Nanobody variants against a Streptomyces DinB-like domain-containing protein

Target sequence: MNDPTATVTERSAEQLLRLEELVGILTDAQYVHRPRDASGIAPHVRHCVDHYSAILAGADSGTVDYDRRTRGGVLERDRGAALARLANVRTRVSTMPPRALGYPVEVLTVVGADGAVARTRSTVGRELLFVSHHAVHHLAMIAPIARSLGVPVPPDFGYAPATLAAGAGPAPA

Starting nanobody (VHH) sequence: QLQLVESGGGLVQAGGSMRLSCAASRNVVVSEMGWHRQAPGKQRELVAKIRDGITNYADSVKGRFTISRDNTKNTVYLQMNSLKVEDTAVYYCAAALVLFNKTYWGQGTQVTVSS

The site on the DinB-like protein comprised a helical face running from E14 to I25, a second helical segment around R90, and loop residues P152, P154 and F157. The starting nanobody reached it through CDR1 (N27, V30, S31) and CDR3 (L97 to F100), while D52 of CDR2 formed a salt bridge with target R90. Residues are numbered sequentially along each chain, not by an antibody scheme. All structures and binding outcomes were computed, and none was tested experimentally.

(1) The N27D mutation replaced a CDR1 asparagine that lay against target G24. When assessed for binding, the mutant was predicted to bind less strongly than the starting nanobody, which remained the working design. It could not be placed reliably on the target. Since aspartate and asparagine are similar in shape, the added negative charge or the missing amide was a plausible cause.

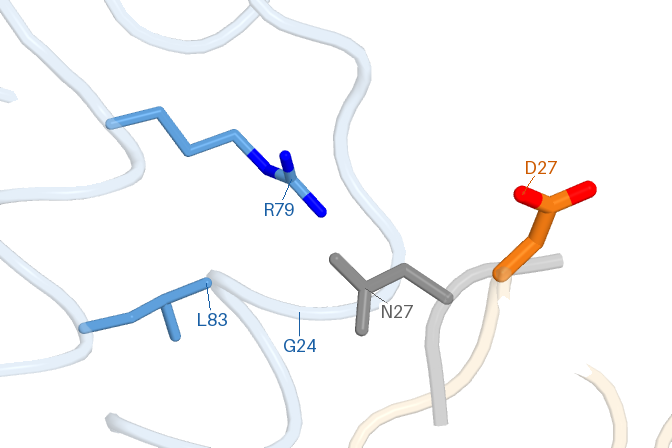
N27D with target G24, R79 and L83, showing the old side chain in gray, the new one in orange and target residues in blue. Each close-up shows one of several predicted models, with close polar atoms joined by dashes; the text follows the consensus of the predictions, so the two can differ.

(2) S31R put a long, cationic side chain in place of the CDR1 serine that hydrogen-bonded to target E21. The modelled complex was far less tight than that of the working design, and its geometry was uncertain. Although arginine can pair with glutamate, there may have been room here for only a short side chain.

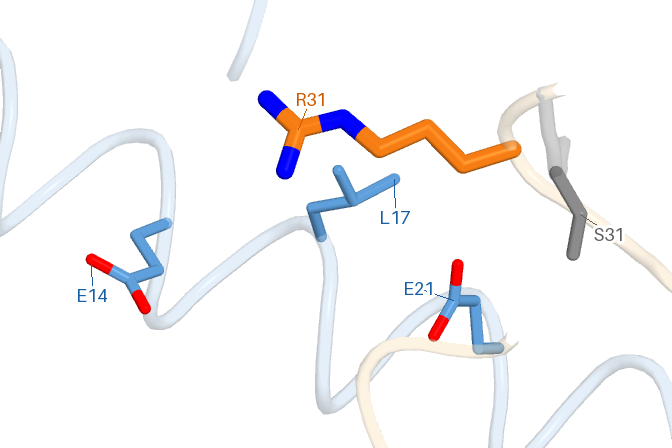
S31R laid onto the earlier design's pose, with target E14, L17 and E21.

(3) V30R altered the CDR1 valine that rested on target L17, E20 and E21. In this mutant, the predicted interaction was weakened, and valine stayed. No dependable arrangement of the complex emerged. The bulk of arginine may have outweighed any attraction to the nearby target glutamates.

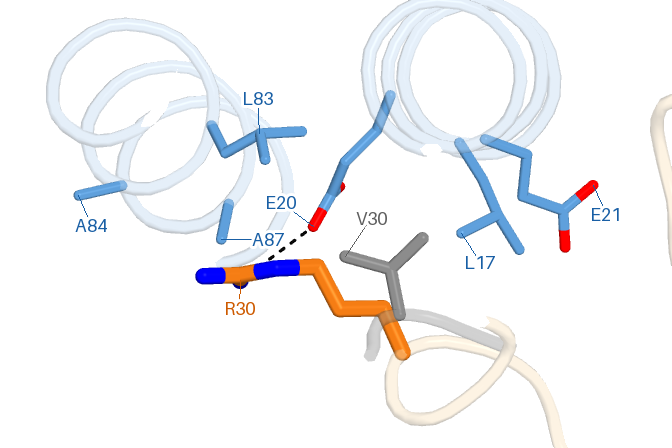
V30R with target L17, E20, E21, L83, A84 and A87.

(4) F100L exchanged the CDR3 phenylalanine, whose ring lay against target I25, P152 and P154, for leucine. The mutant was predicted to bind far less strongly than the working design and was set aside. Its contacts could not be assigned with confidence. Aromatic rings stack well on prolines, and a smaller, branched side chain probably could not cover the same surface.

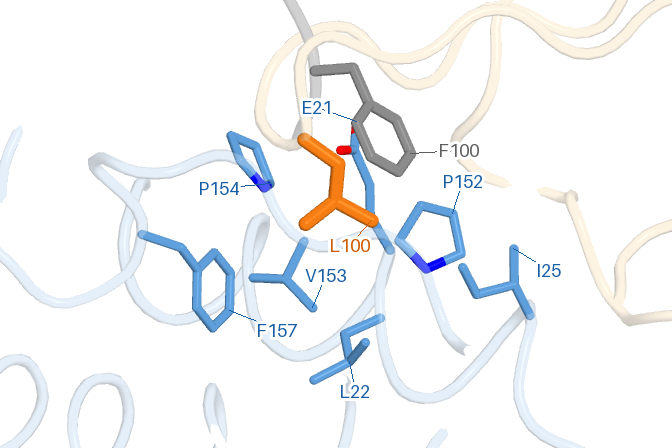
F100L with target residues including I25, P152, P154 and F157.

(5) L99F enlarged a CDR3 leucine that contacted target R18, E21, L22, P154 and F157 and hydrogen-bonded through its backbone to R18 and E21. The computed complex was about as tight as that of the working design, so leucine was retained. The nanobody shifted, and F99 lay against target E14, L17, R18 and E21, keeping the backbone bond to E21 alone. Nanobody F100 gained contact with target E21, L22 and F157, whereas N27 left target G24 and V98 left target L17 and R18. These gains and losses may have roughly cancelled.

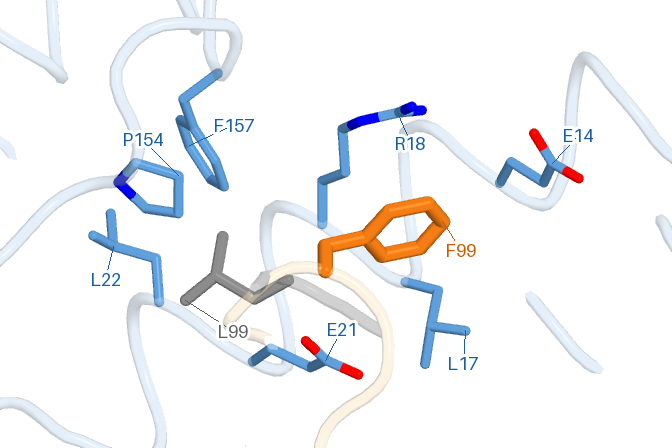
L99F with target E14, L17, R18, E21, L22, P154 and F157.

(6) V30G removed the CDR1 side chain that met target L17, E20 and E21. The predicted interaction was strengthened, and this mutant became the working design. G30 only grazed target L17, E20 and R90, while nanobody N27 moved its contact from target G24 to L83. Glycine may have relieved crowding against the helix or let the loop adopt a more favorable conformation.

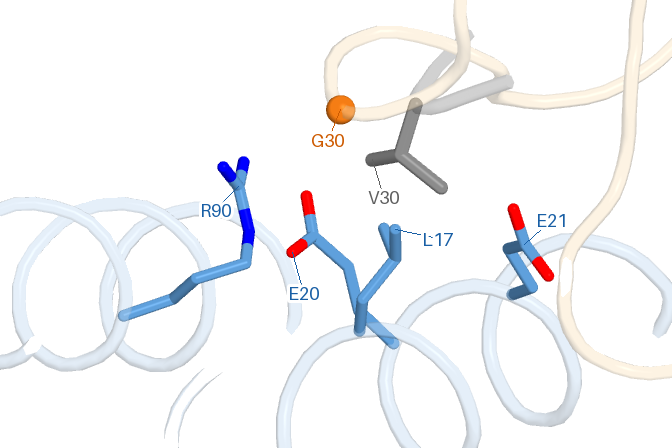
V30G with target L17, E20, E21 and R90.

(7) S31T/F100Y changed both the CDR1 serine bonded to target E21 and the CDR3 ring seated on target I25, P152 and P154. The mutant was predicted to bind more strongly than the working design, and both mutations were carried forward. T31 kept the hydrogen bond to E21, while Y100 preserved the ring contacts and added a hydrogen bond to the target backbone at P152. That bond could explain the gain, but neither mutation was examined alone.

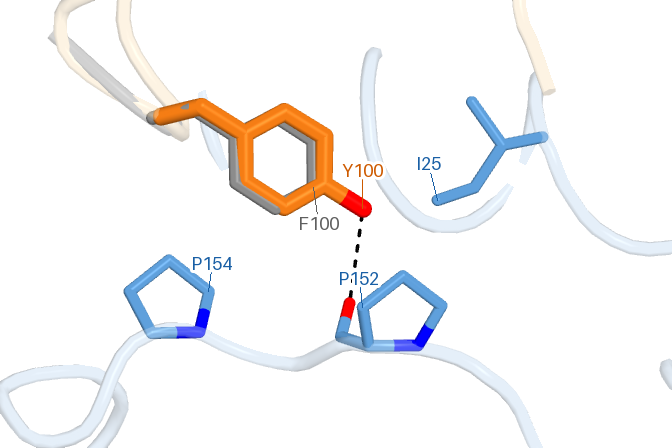
F100Y with target I25, P152 and P154.

(8) L99G/Y100N replaced adjacent CDR3 residues: the leucine that contacted target R18, E21, L22, P154 and F157, and the tyrosine on target I25, P152 and P154. The modelled complex was far less tight than that of the working design, and neither mutation was kept. The nanobody sat differently, with the G99 backbone hydrogen-bonded to target D60 and R92, and N100 just brushing R92. Losing both large side chains probably left too little nonpolar surface to hold CDR3 at its former site.

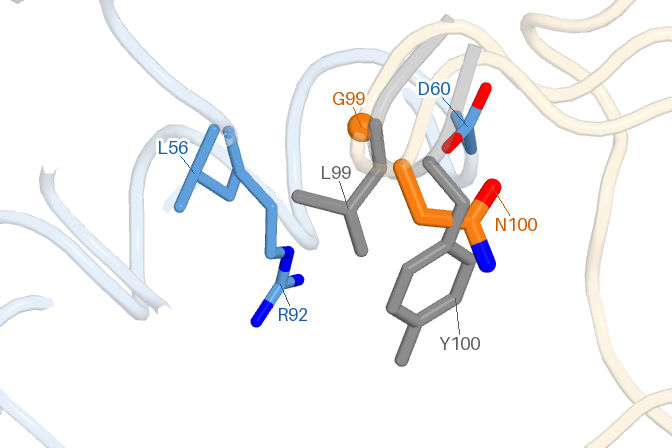
L99G/Y100N with target L56, D60 and R92, the old nanobody laid onto the new pose.

(9) Y100L removed the CDR3 ring that covered target I25, P152 and P154, along with its hydrogen bond to the P152 backbone. The predicted interaction was greatly weakened, and tyrosine was retained. No trustworthy placement was obtained. As with F100L, the result suggested that hydrophobicity alone could not substitute for a broad aromatic face.

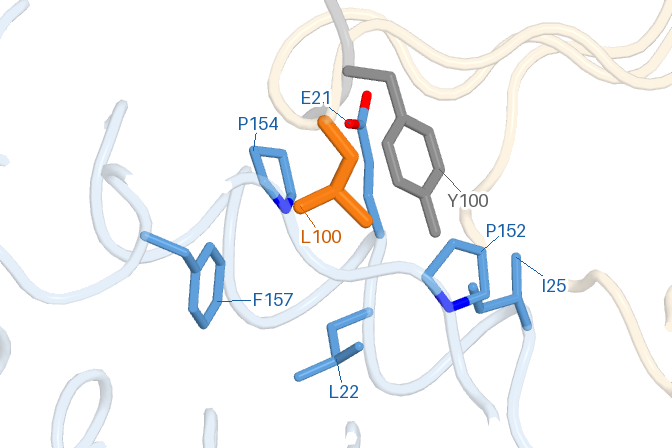
Y100L with target E21, L22, I25, P152, P154 and F157.

(10) T31H introduced an imidazole ring where the CDR1 threonine hydrogen-bonded to target E21. The mutant was expected to bind far less strongly than the working design and was dropped. Its position on the target remained uncertain. Histidine can donate a hydrogen bond, but like arginine it may have been too large to do so from this position.

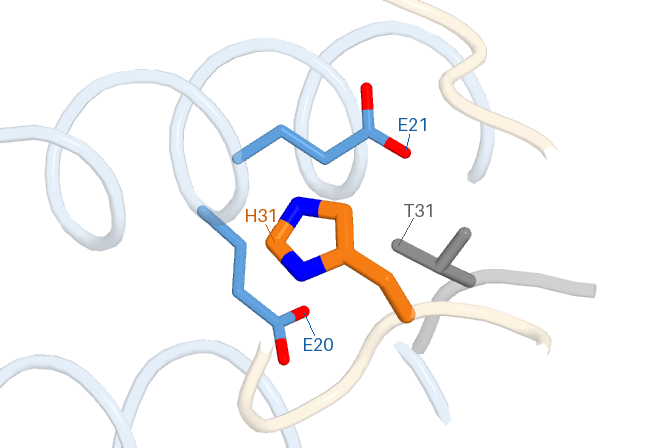
T31H with target E20 and E21.

(11) R26H replaced a CDR1 arginine that leaned on target I25 in the working design. The computed complex was tighter, and the mutation was carried forward. H26 kept the contact with I25 and also lay against target G24. A compact ring may have fitted the shallow surface at this glycine better than a long, flexible, charged side chain.

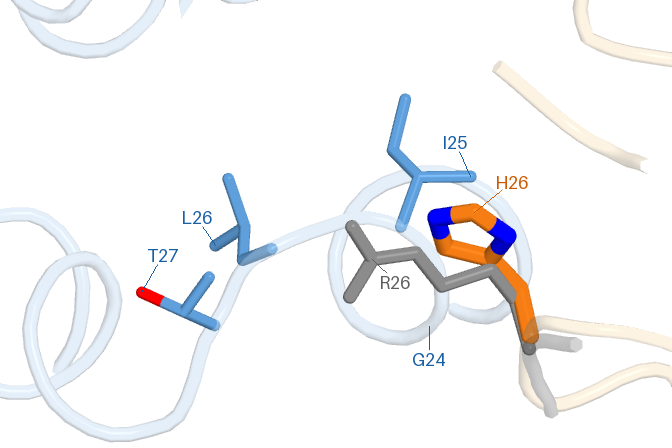
R26H with target G24, I25, L26 and T27.

(12) N27D/Y100G altered the CDR1 asparagine, now against target L83, and the CDR3 tyrosine on target I25, P152 and P154. The predicted interaction was severely weakened, leaving the working design unchanged. The mutant had no well-defined binding mode. N27D and loss of the ring at position 100 had each been unfavorable earlier, so both mutations may have contributed.

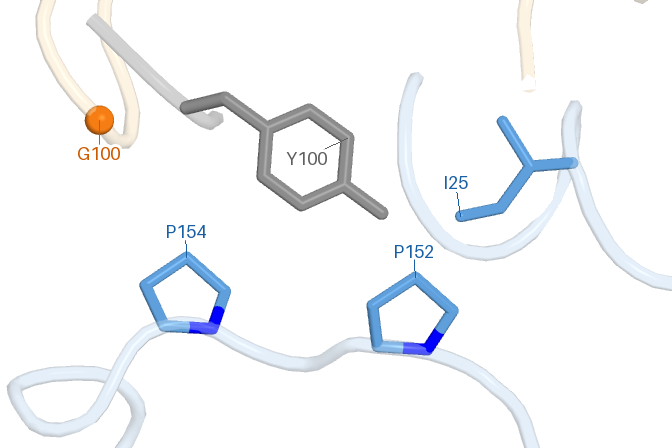
Y100G laid onto the earlier design's pose, with target I25, P152 and P154.

(13) L97I swapped the CDR3 leucine that rested against target E21 for its β-branched isomer. The mutant was predicted to bind less strongly than the working design, and leucine stayed. I97 made only marginal contact with E21. Branching closer to the backbone probably drew side-chain bulk away from the target.

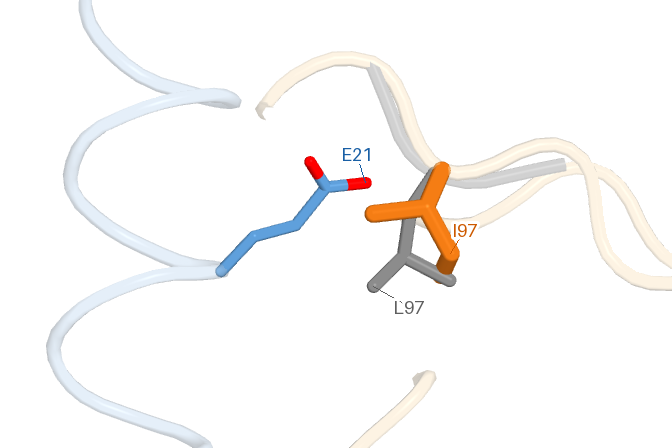
L97I with target E21.

(14) G30Q placed a side chain on the CDR1 glycine that skimmed target L17, E20 and R90. The modelled complex was far less tight than that of the working design, so glycine was kept. Q30 contacted target E20, but nanobody H26 lost target G24, N27 lost target L83, and T31 lost its hydrogen bond to target E21. Glutamine appeared to prop CDR1 away from the surface, gaining a contact at its neighbors' expense.

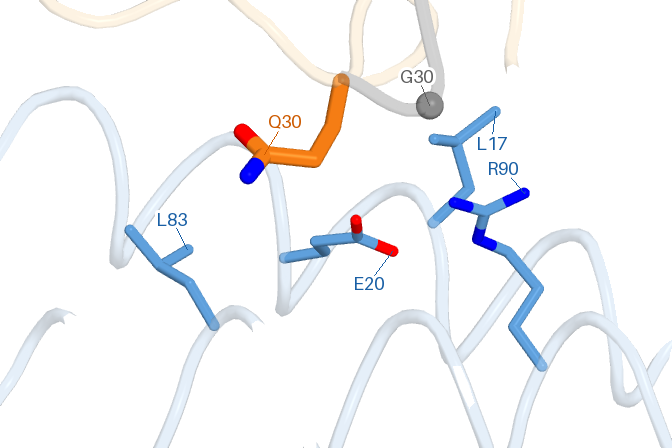
G30Q with target L17, E20, L83 and R90.

(15) T31N/L99E changed the CDR1 threonine bonded to target E21 and the CDR3 leucine nestled among target R18, E21, L22, P154 and F157. The predicted interaction was much weakened, and neither mutation was adopted. No reliable contacts could be read from the model. A carboxylate would be poorly suited to nonpolar surroundings beside target E21, and asparagine might have disturbed the hydrogen bond, but the effects were not separated.

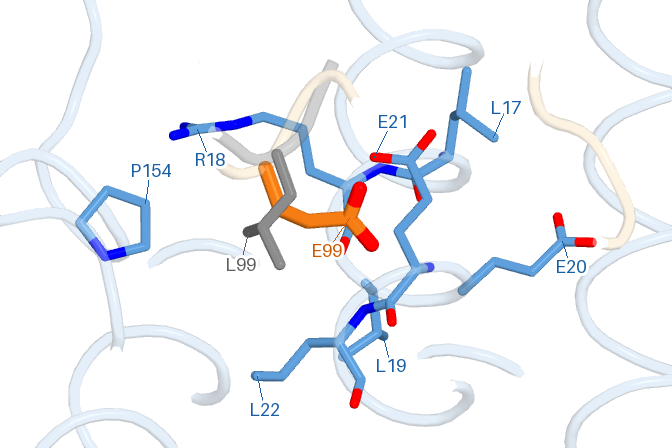
L99E laid onto the earlier design's pose, with target residues including R18, E21, L22 and P154.

The best design overall carried R26H/V30G/S31T/F100Y. Its interface was modelled with confidence, and it was predicted to bind far more strongly than the starting nanobody.

Final sequence: QLQLVESGGGLVQAGGSMRLSCAASHNVVGTEMGWHRQAPGKQRELVAKIRDGITNYADSVKGRFTISRDNTKNTVYLQMNSLKVEDTAVYYCAAALVLYNKTYWGQGTQVTVSS

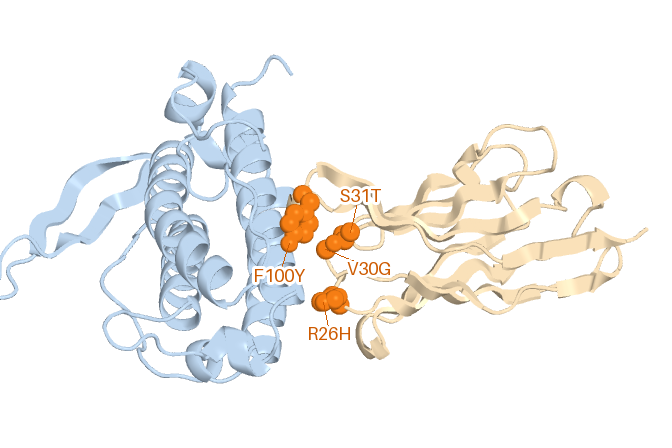
The whole final complex, with the target in pale blue, the nanobody in pale orange and the side chains that differ from the start as orange spheres.

For this target, the predictions favored a binder organized around target E21 and the adjacent nonpolar patch. In CDR3, V98 and L99 hydrogen-bonded to that glutamate through their backbones while their side chains covered the helix. Position 99 suited a large hydrophobic residue, either leucine or, with a shift in pose, phenylalanine, and position 97 suited leucine over isoleucine. Position 100 called for an aromatic ring against target I25, P152 and P154, with tyrosine also able to bond to the target backbone.

In CDR1, the predictions favored histidine over arginine at 26, asparagine over aspartate at 27, glycine at 30, and a small hydroxyl-bearing residue at 31 to reach target E21. The salt bridge from nanobody D52 to target R90 persisted, although its contribution was not probed. The changes to avoid, by these predictions, were bulk at 30 or 31, even with a charge complementary to the target, and loss of the ring at 100. Glycine and glutamate at 99 also looked unfavorable, though each was seen only alongside another mutation.